Residue replacements in a minibinder against a DUF4369 domain-containing protein

The target is a DUF4369 domain-containing protein from Chitinophagaceae.

Target sequence: MKKLAFLLVLTIASFAAKSQKVETIYFNLYVDSLKKGVYNYINVDGKLSSGSFLPLMADEVLFSSSSGKWEGNNLIIDTSSKVDSVVITAALKARPEVKKTVTIWVKKVEIIPVLKTEKELLDEWTKKGKKKN

Starting binder sequence: DERRKLLIEMAREAKDEEERFELLQLALFIVAREFGLSEELKQRILEKAKENQLKVDFKNYSDEVIENRLLDIAFKILDSVEKEIEEEEQ

Modelled complex:
Amino acid sequence: MKKLAFLLVLTIASFAAKSQKVETIYFNLYVDSLKKGVYNYINVDGKLSSGSFLPLMADEVLFSSSSGKWEGNNLIIDTSSKVDSVVITAALKARPEVKKTVTIWVKKVEIIPVLKTEKELLDEWTKKGKKKN
Amino acid sequence: DERRKLLIEMAREAKDEEERFELLQLALFIVAREFGLSEELKQRILEKAKENQLKVDFKNYSDEVIENRLLDIAFKILDSVEKEIEEEEQ
Repeated sequence: MKKLAFLLVLTIASFAAKSQKVETIYFNLYVDSLKKGVYNYINVDGKLSSGSFLPLMADEVLFSSSSGKWEGNNLIIDTSSKVDSVVITAALKARPEVKKTVTIWVKKVEIIPVLKTEKELLDEWTKKGKKKN
Repeated sequence: DERRKLLIEMAREAKDEEERFELLQLALFIVAREFGLSEELKQRILEKAKENQLKVDFKNYSDEVIENRLLDIAFKILDSVEKEIEEEEQ
């Protein structure tokens, strides 16, 4: 029930945003590289008729690529892959003529992210916020 | 509630992959509280997050969009871990 209620809230928010027509789409990625062996979340924005930008969900976008596999918005490149780059195409499912393509480089990165406790995160970021006042 | 406000601030201010991973961790902590997850499940979703890279630029999003996107990503990680657990129990 809690999971269903959580999903319902997300669905309602998406439905309300979808009352406007998506005129075009854009890849909105802060990093210019892909990492092998992980879920690379590929973010695509829709530009609405209002001029606002809204991130699109995987059930609204058809993804394809020159290499790798897809799980929703996530592109997975096998660790054995030798490709230097991936060409990614995203198209609106409802209007497939609205599409964009991007080429993203694949990097060999061995850095493993370090987990922090919730307390460490809250303390660190609260301190940053206070200093920026 | 205050964690959600911090999540939005972090999304706008995170400058590198380390801070964006911290952002993803906070989103997972929020989901863990909301659903009352066991410590075991909470630890599993945090470890699963190491397999995810948050590649979203939040600069031009509204607060509501930032929160909804991050919590959706965090929930998808939870859903993925729950499916793994189901497979292990078969």

All structures and outcomes here are computed predictions, not laboratory measurements.

1. The binder takes glutamate 51 to glutamine in helix 3 and asparagine 60 to lysine in the following loop. Predicted affinity rises. Position 51 keeps its backbone hydrogen bond with target Tyr39, while Lys60 only grazes target Asn28 and Asp45. The added positive charge may suit Asp45, but so faint a contact explains little. This variant becomes the parent.

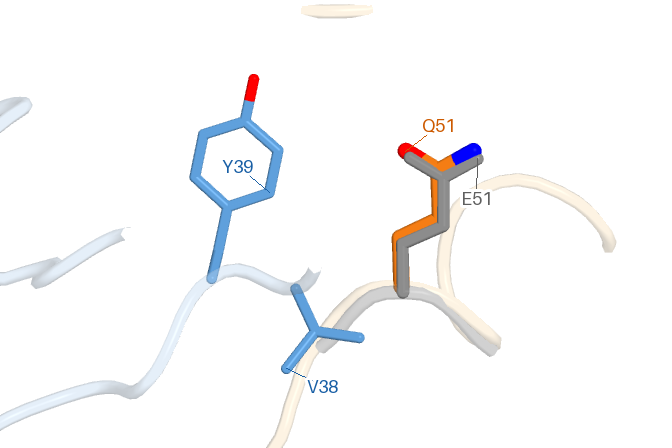
Glutamate 51 to glutamine near Val38 and Tyr39, with the old side chain gray, the new one orange and target residues blue. These views use one predicted model apiece and draw its polar contacts as dashes; a bond that most other predictions lack is treated as absent in the text.

2. Glutamine 51 to glutamate, with lysine 55 to arginine in the loop, leaves predicted affinity about level. Binder Glu51 adds packing against target Tyr39. Arg55 gains a hydrogen bond to target Asn40 and contact with Leu34 and Tyr41, but loses the backbone bond with Tyr30. These exchanges may cancel, and the parent stays.

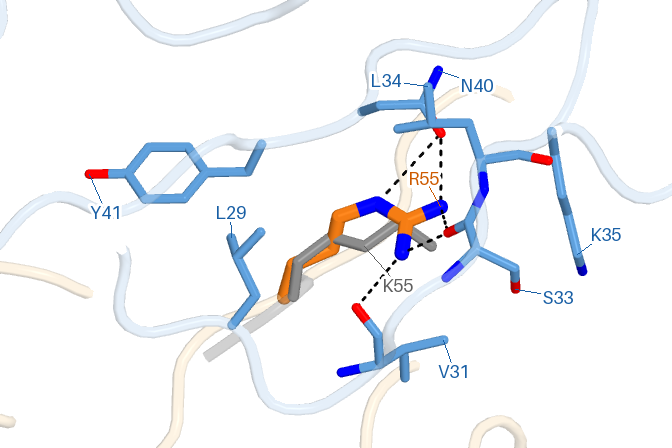
Lysine 55 to arginine near target Ser33, Leu34, Asn40 and Tyr41.

3. Methionine 10 to tryptophan in helix 1 accompanies glutamine 25 to tryptophan and phenylalanine 29 to lysine in helix 2. The variant greatly underperforms in silico and is dropped. In the parent, Met10 rests on target Trp125, Gln25 on Leu115 and Leu121, and Phe29 on Thr117, Glu118 and Leu121. The new side chains cannot be placed reliably, so crowding and lost hydrophobic contact remain conjectures.

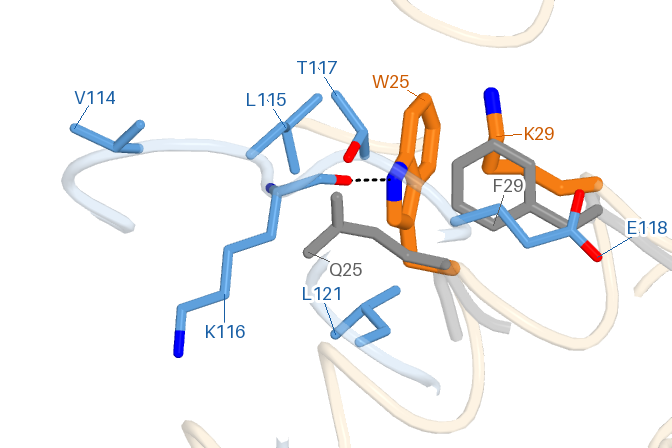
Glutamine 25 to tryptophan and phenylalanine 29 to lysine near target Leu115, Glu118 and Leu121.

4. With arginine 20 to leucine in helix 2 and serine 80 to methionine in helix 4, the binder is more likely to bind, by the model. Leu20 lies against target Tyr30, as arginine did, and Met80 reaches target Tyr39 where serine had no lasting contact. Nonpolar side chains plausibly suit both aromatic rings, though their contributions are not separated. Both replacements are kept.

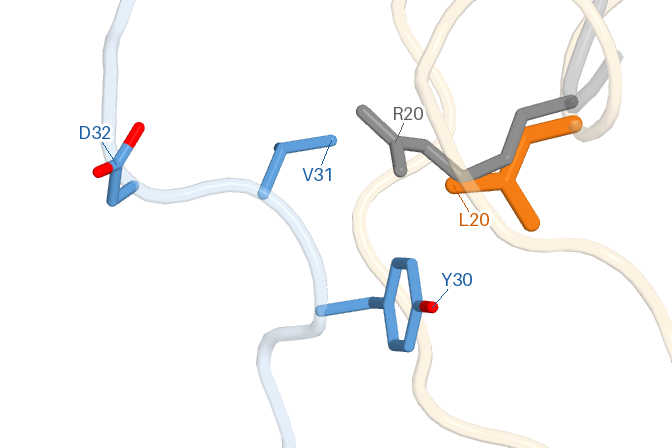
Arginine 20 to leucine near target Tyr30, Val31 and Asp32.

5. Glutamate 22 to proline in helix 2, with aspartate 57 to serine in the loop, is predicted to weaken binding severely. Binder Ser57 preserves the contacts with target Asn28 and Tyr30. Pro22 still touches target Leu121, but loses the salt bridge to Lys116 and the hydrogen bond to Trp125. Since proline also disrupts helices, it is the likelier cause. The parent is retained.

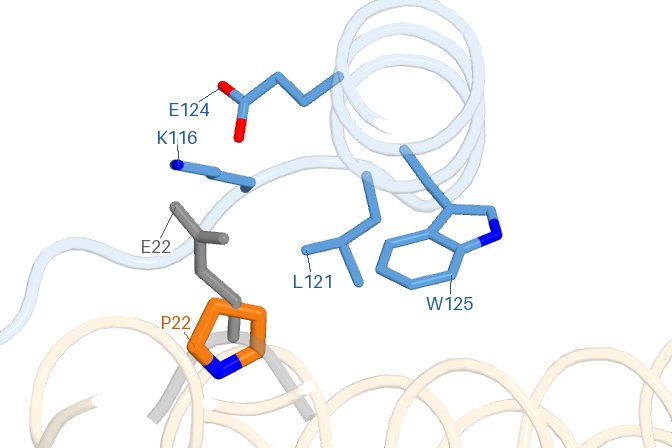
Glutamate 22 to proline near target Lys116, Leu121 and Trp125.

6. Alanine 14 to histidine and aspartate 57 to threonine, both in loops, join phenylalanine 29 to histidine. Predicted affinity falls. Binder His14 trades a backbone hydrogen bond to target Tyr30 for packing, and Thr57 leaves that ring. His29 bonds to the target backbone at Lys116 and Glu118 but no longer covers Leu121. The polar contacts may not repay the lost packing, and the variant is set aside.

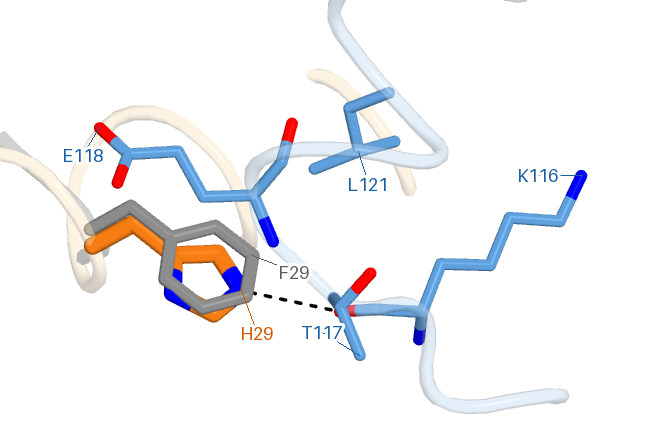
Phenylalanine 29 to histidine near target Lys116, Glu118 and Leu121.

7. Methionine 10 to alanine, with arginine 69 to lysine in helix 4, has little effect on predicted affinity. Binder Ala10 still touches target Trp125, suggesting that a small side chain suffices. Lys69 keeps the contacts with target Tyr41 and Pro55, loses Met57 and adds a hydrogen bond to Asn43. Neither replacement is adopted.

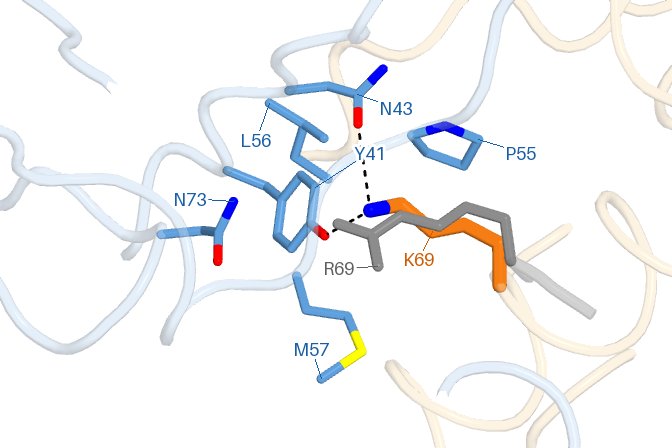
Arginine 69 to lysine near target Tyr41, Asn43 and Pro55.

8. Leucine 26 to aspartate, alone in helix 2, makes the design far less likely to bind, by the model. The binder's leucine only brushes target Leu121 and Leu122. Aspartate hydrogen-bonds to target Trp125, but brings negative charge into leucine-rich surroundings and close to Glu124, while binder Leu6 and Glu22 lose packing. Repulsion and the cost of shedding water probably outweigh the new bond. Leucine stays.

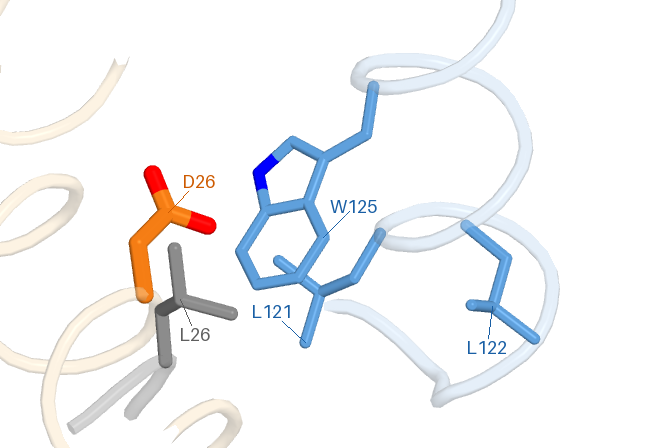
Leucine 26 to aspartate near target Leu121, Leu122 and Trp125.

9. After lysine 55 to glutamine, predicted affinity is essentially unchanged. Binder Gln55 keeps the hydrogen bond to the backbone of target Ser33 and adds bonds to Val31 and Tyr41, but gives up packing on Leu34 and Asn40. Positive charge appears dispensable here, and the parent stands.

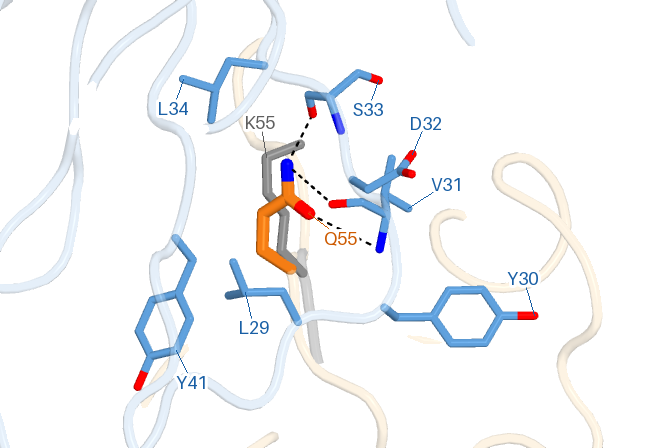
Lysine 55 to glutamine near target Val31, Ser33 and Tyr41.

10. Alanine 14 to aspartate is paired with arginine 33 to glutamine in helix 2, and predicted affinity decreases. Binder Asp14 loses the backbone hydrogen bond and scarcely reaches target Tyr30. Neutral Gln33 cannot replace the salt bridge to target Glu118 and makes no stable contact. Either loss could matter, and both replacements are discarded.

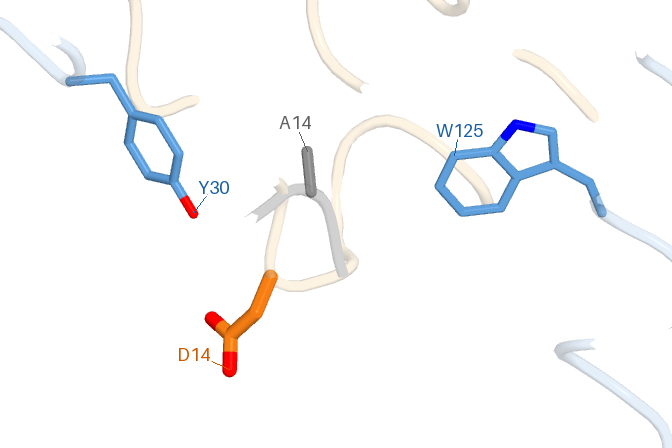
Alanine 14 to aspartate near target Tyr30 and Trp125.

11. The variant combining leucine 6 to phenylalanine in helix 1, phenylalanine 29 to valine and leucine 71 to isoleucine in helix 4 underperforms in silico. Binder Phe6 keeps target Leu122 and Trp125 and adds Thr126, while position 71 makes no regular contact either way. The shorter Val29 retains target Glu118 but loses Thr117 and Leu121, the most evident cost. The parent remains.

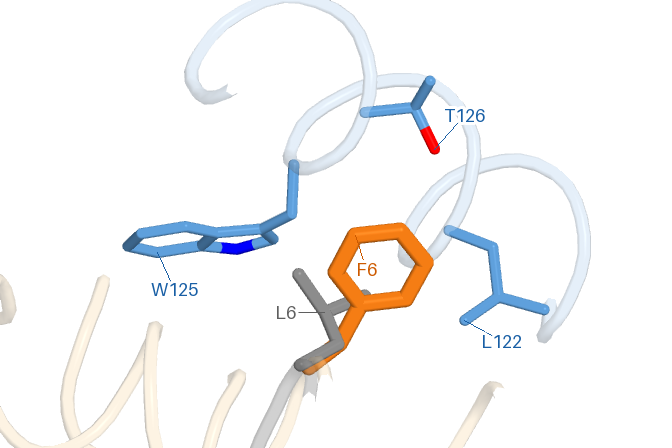
Leucine 6 to phenylalanine near target Leu122, Trp125 and Thr126.

12. Glutamate 17 to glutamine, in helix 2, is predicted to weaken binding. Both binder side chains pack against target Val31, but only glutamate hydrogen-bonds to Ser33 and forms salt bridges with Lys35 and Lys107. Because the shape hardly changes, the result points to the negative charge. Glutamate is retained.

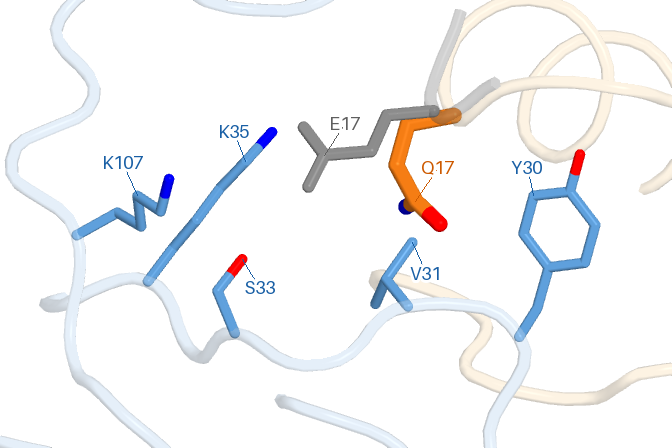
Glutamate 17 to glutamine near target Ser33, Lys35 and Lys107.

13. With glycine 36 to glutamate in a loop and methionine 80 to phenylalanine, predicted affinity falls. Binder Glu36 creates a salt bridge to target Lys2, but Phe80 only skims Tyr39, and binder Asn52 loses that ring too. The rigid phenylalanine may fit less well than methionine, or the loop may need glycine's flexibility. Neither is carried forward.

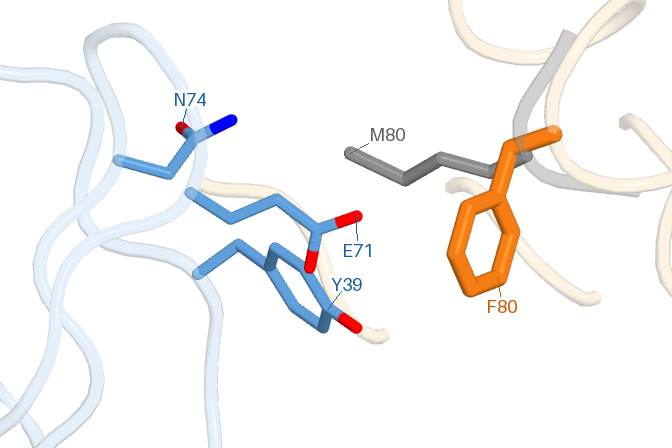
Methionine 80 to phenylalanine near target Tyr39 and Glu71.

14. Arginine 69 to histidine outperforms the parent in silico. Binder His69 still packs against target Tyr41 and Pro55, and its hydrogen bond goes to Asn43 instead of Tyr41. Lysine also reached Asn43 without a predicted benefit, so that bond alone is an unlikely explanation. A compact, largely uncharged ring may fit this site better. The variant becomes the parent.

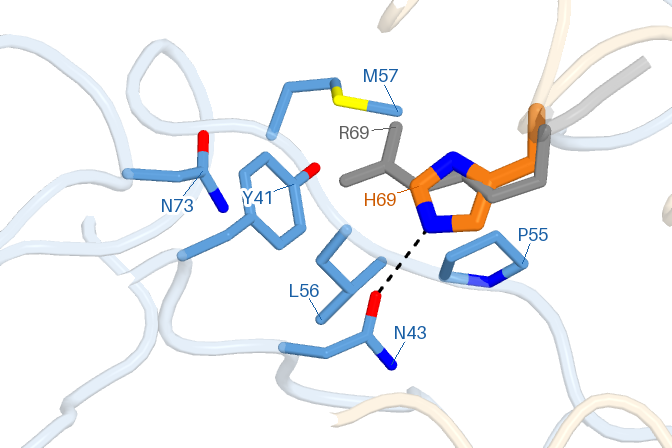
Arginine 69 to histidine near target Tyr41, Asn43 and Pro55.

15. Lysine 15 to aspartate in a loop, lysine 55 to glutamine and valine 65 to isoleucine in helix 4 come together. Predicted affinity increases. Binder Asp15 gains a backbone hydrogen bond to target Tyr30, which lysine hardly touched. Gln55 keeps its bonds with target Tyr30 and Ser33, and Ile65 presents a larger hydrophobic group to Leu54 and Pro55. Gln55 alone made no difference in an earlier parent, hinting that the other replacements or the combination matter. All three are kept.

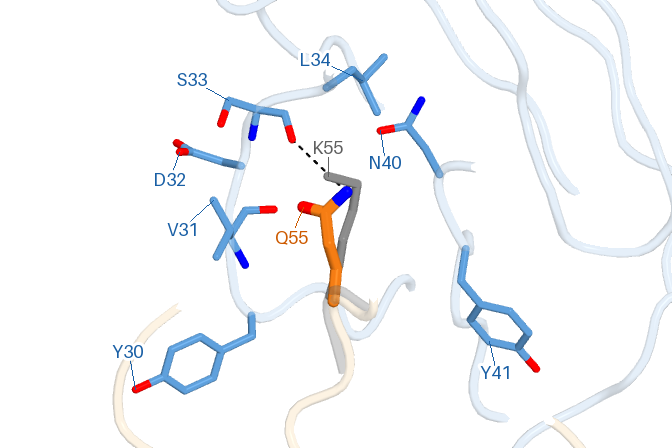
Lysine 55 to glutamine near target Tyr30, Val31 and Ser33.

16. Phenylalanine 21 to histidine in helix 2, leucine 41 to isoleucine in helix 3 and glutamine 53 to asparagine in the loop leave predicted affinity much the same. Binder His21 keeps target Pro113 but loses Leu115, and position 41 stays off the interface. Asn53 loses the bond to target Ser33 yet preserves backbone pairing with Tyr39 and Tyr41, which may matter more. The parent continues.

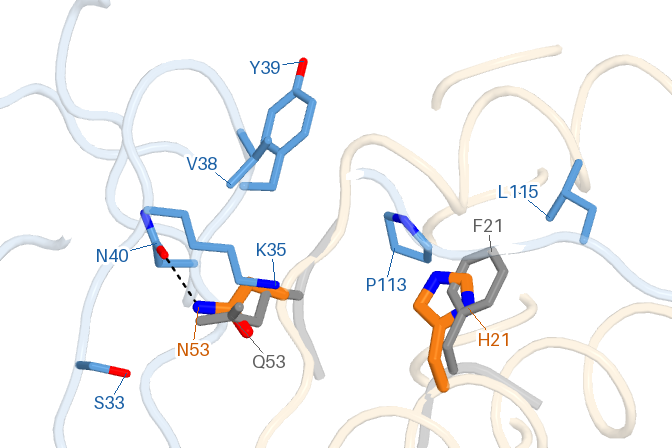
Glutamine 53 to asparagine and phenylalanine 21 to histidine near target Tyr39, Asn40, Pro113 and Leu115.

17. Valine 56 to proline and tyrosine 61 to leucine, both in the loop, sharply decrease predicted affinity. Binder Pro56 keeps the packing on target Tyr41 and Asn43. Leu61 touches target Phe53 and Pro55 but cannot make tyrosine's hydrogen bonds to Asn28, Asn43 and Asp45. Leaving this polar cluster unpartnered is the likely cost, although proline may also strain the loop. The variant is rejected.

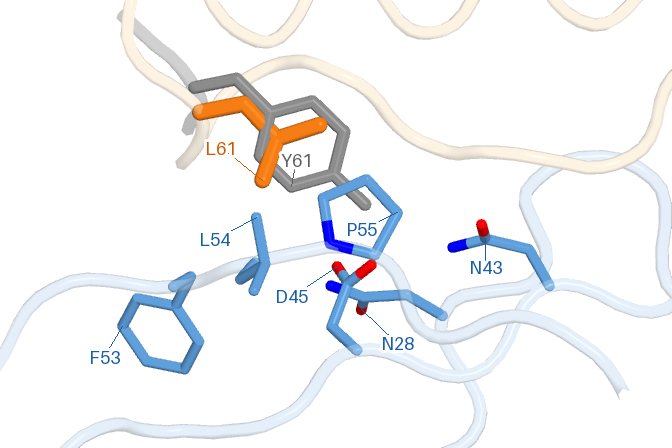
Tyrosine 61 to leucine near target Asn28, Asn43 and Asp45.

18. Glutamate 18 to lysine in helix 2 comes with asparagine 52 to phenylalanine and aspartate 57 to asparagine in the loop. Predicted affinity holds steady. Binder Lys18 turns a salt bridge with target Lys116 into a like-charge approach, while Phe52 and Asn57 preserve the contacts with target Tyr39, Asn28 and Tyr30. The bridge may be unimportant, or its loss offset. None of these replacements is adopted.

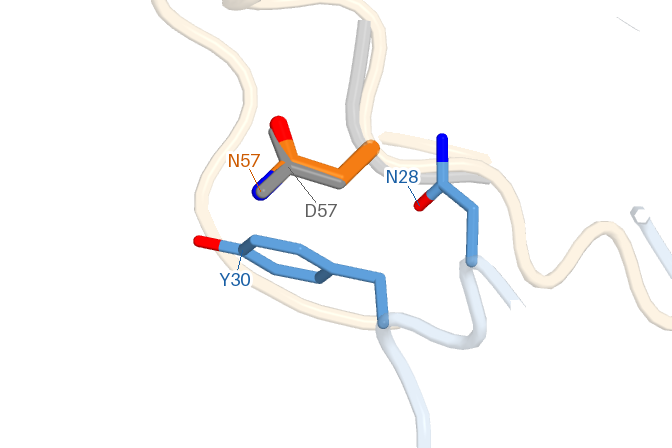
Aspartate 57 to asparagine near target Asn28 and Tyr30.

The best design is variant 15, which carries Asp15, Leu20, Gln51, Gln55, Lys60, Ile65, His69 and Met80. It far outperforms the starting binder in silico, with a confidently predicted interface.

Final binder sequence: DERRKLLIEMAREADDEEELFELLQLALFIVAREFGLSEELKQRILEKAKQNQLQVDFKKYSDEIIENHLLDIAFKILDMVEKEIEEEEQ

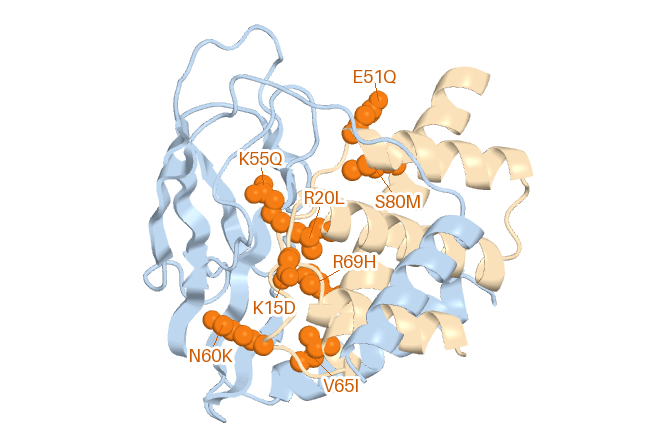
The final complex, with the target pale blue, the binder pale orange and side chains that differ from the start as orange spheres.

Against the target helix bearing Glu118, Leu121 and Trp125, the predictions favor hydrophobic binder residues such as Leu26 and Phe29, flanked by the salt bridges of Glu22 and Arg33. They also favor an acid at binder position 17, facing target Lys35 and Lys107.

On the target's strands and neighboring loops, the preferred designs pair the backbone of binder residues 51 and 53 with Tyr39 and Tyr41. They offer Tyr61 to the polar cluster of Asn28, Asn43 and Asp45, and the compact His69 to Tyr41 and Pro55. Nonpolar side chains at binder positions 20, 65 and 80 accompany predicted gains, while position 55 tolerates several polar residues.

The predictions argue most directly against an acid at binder position 26 and against neutralizing Glu17. With less certainty, because the replacements came in groups, they disfavor proline at 22 or 56, tryptophan at 10 or 25, a smaller or polar residue at 29, and losing the hydrogen bonds of Tyr61.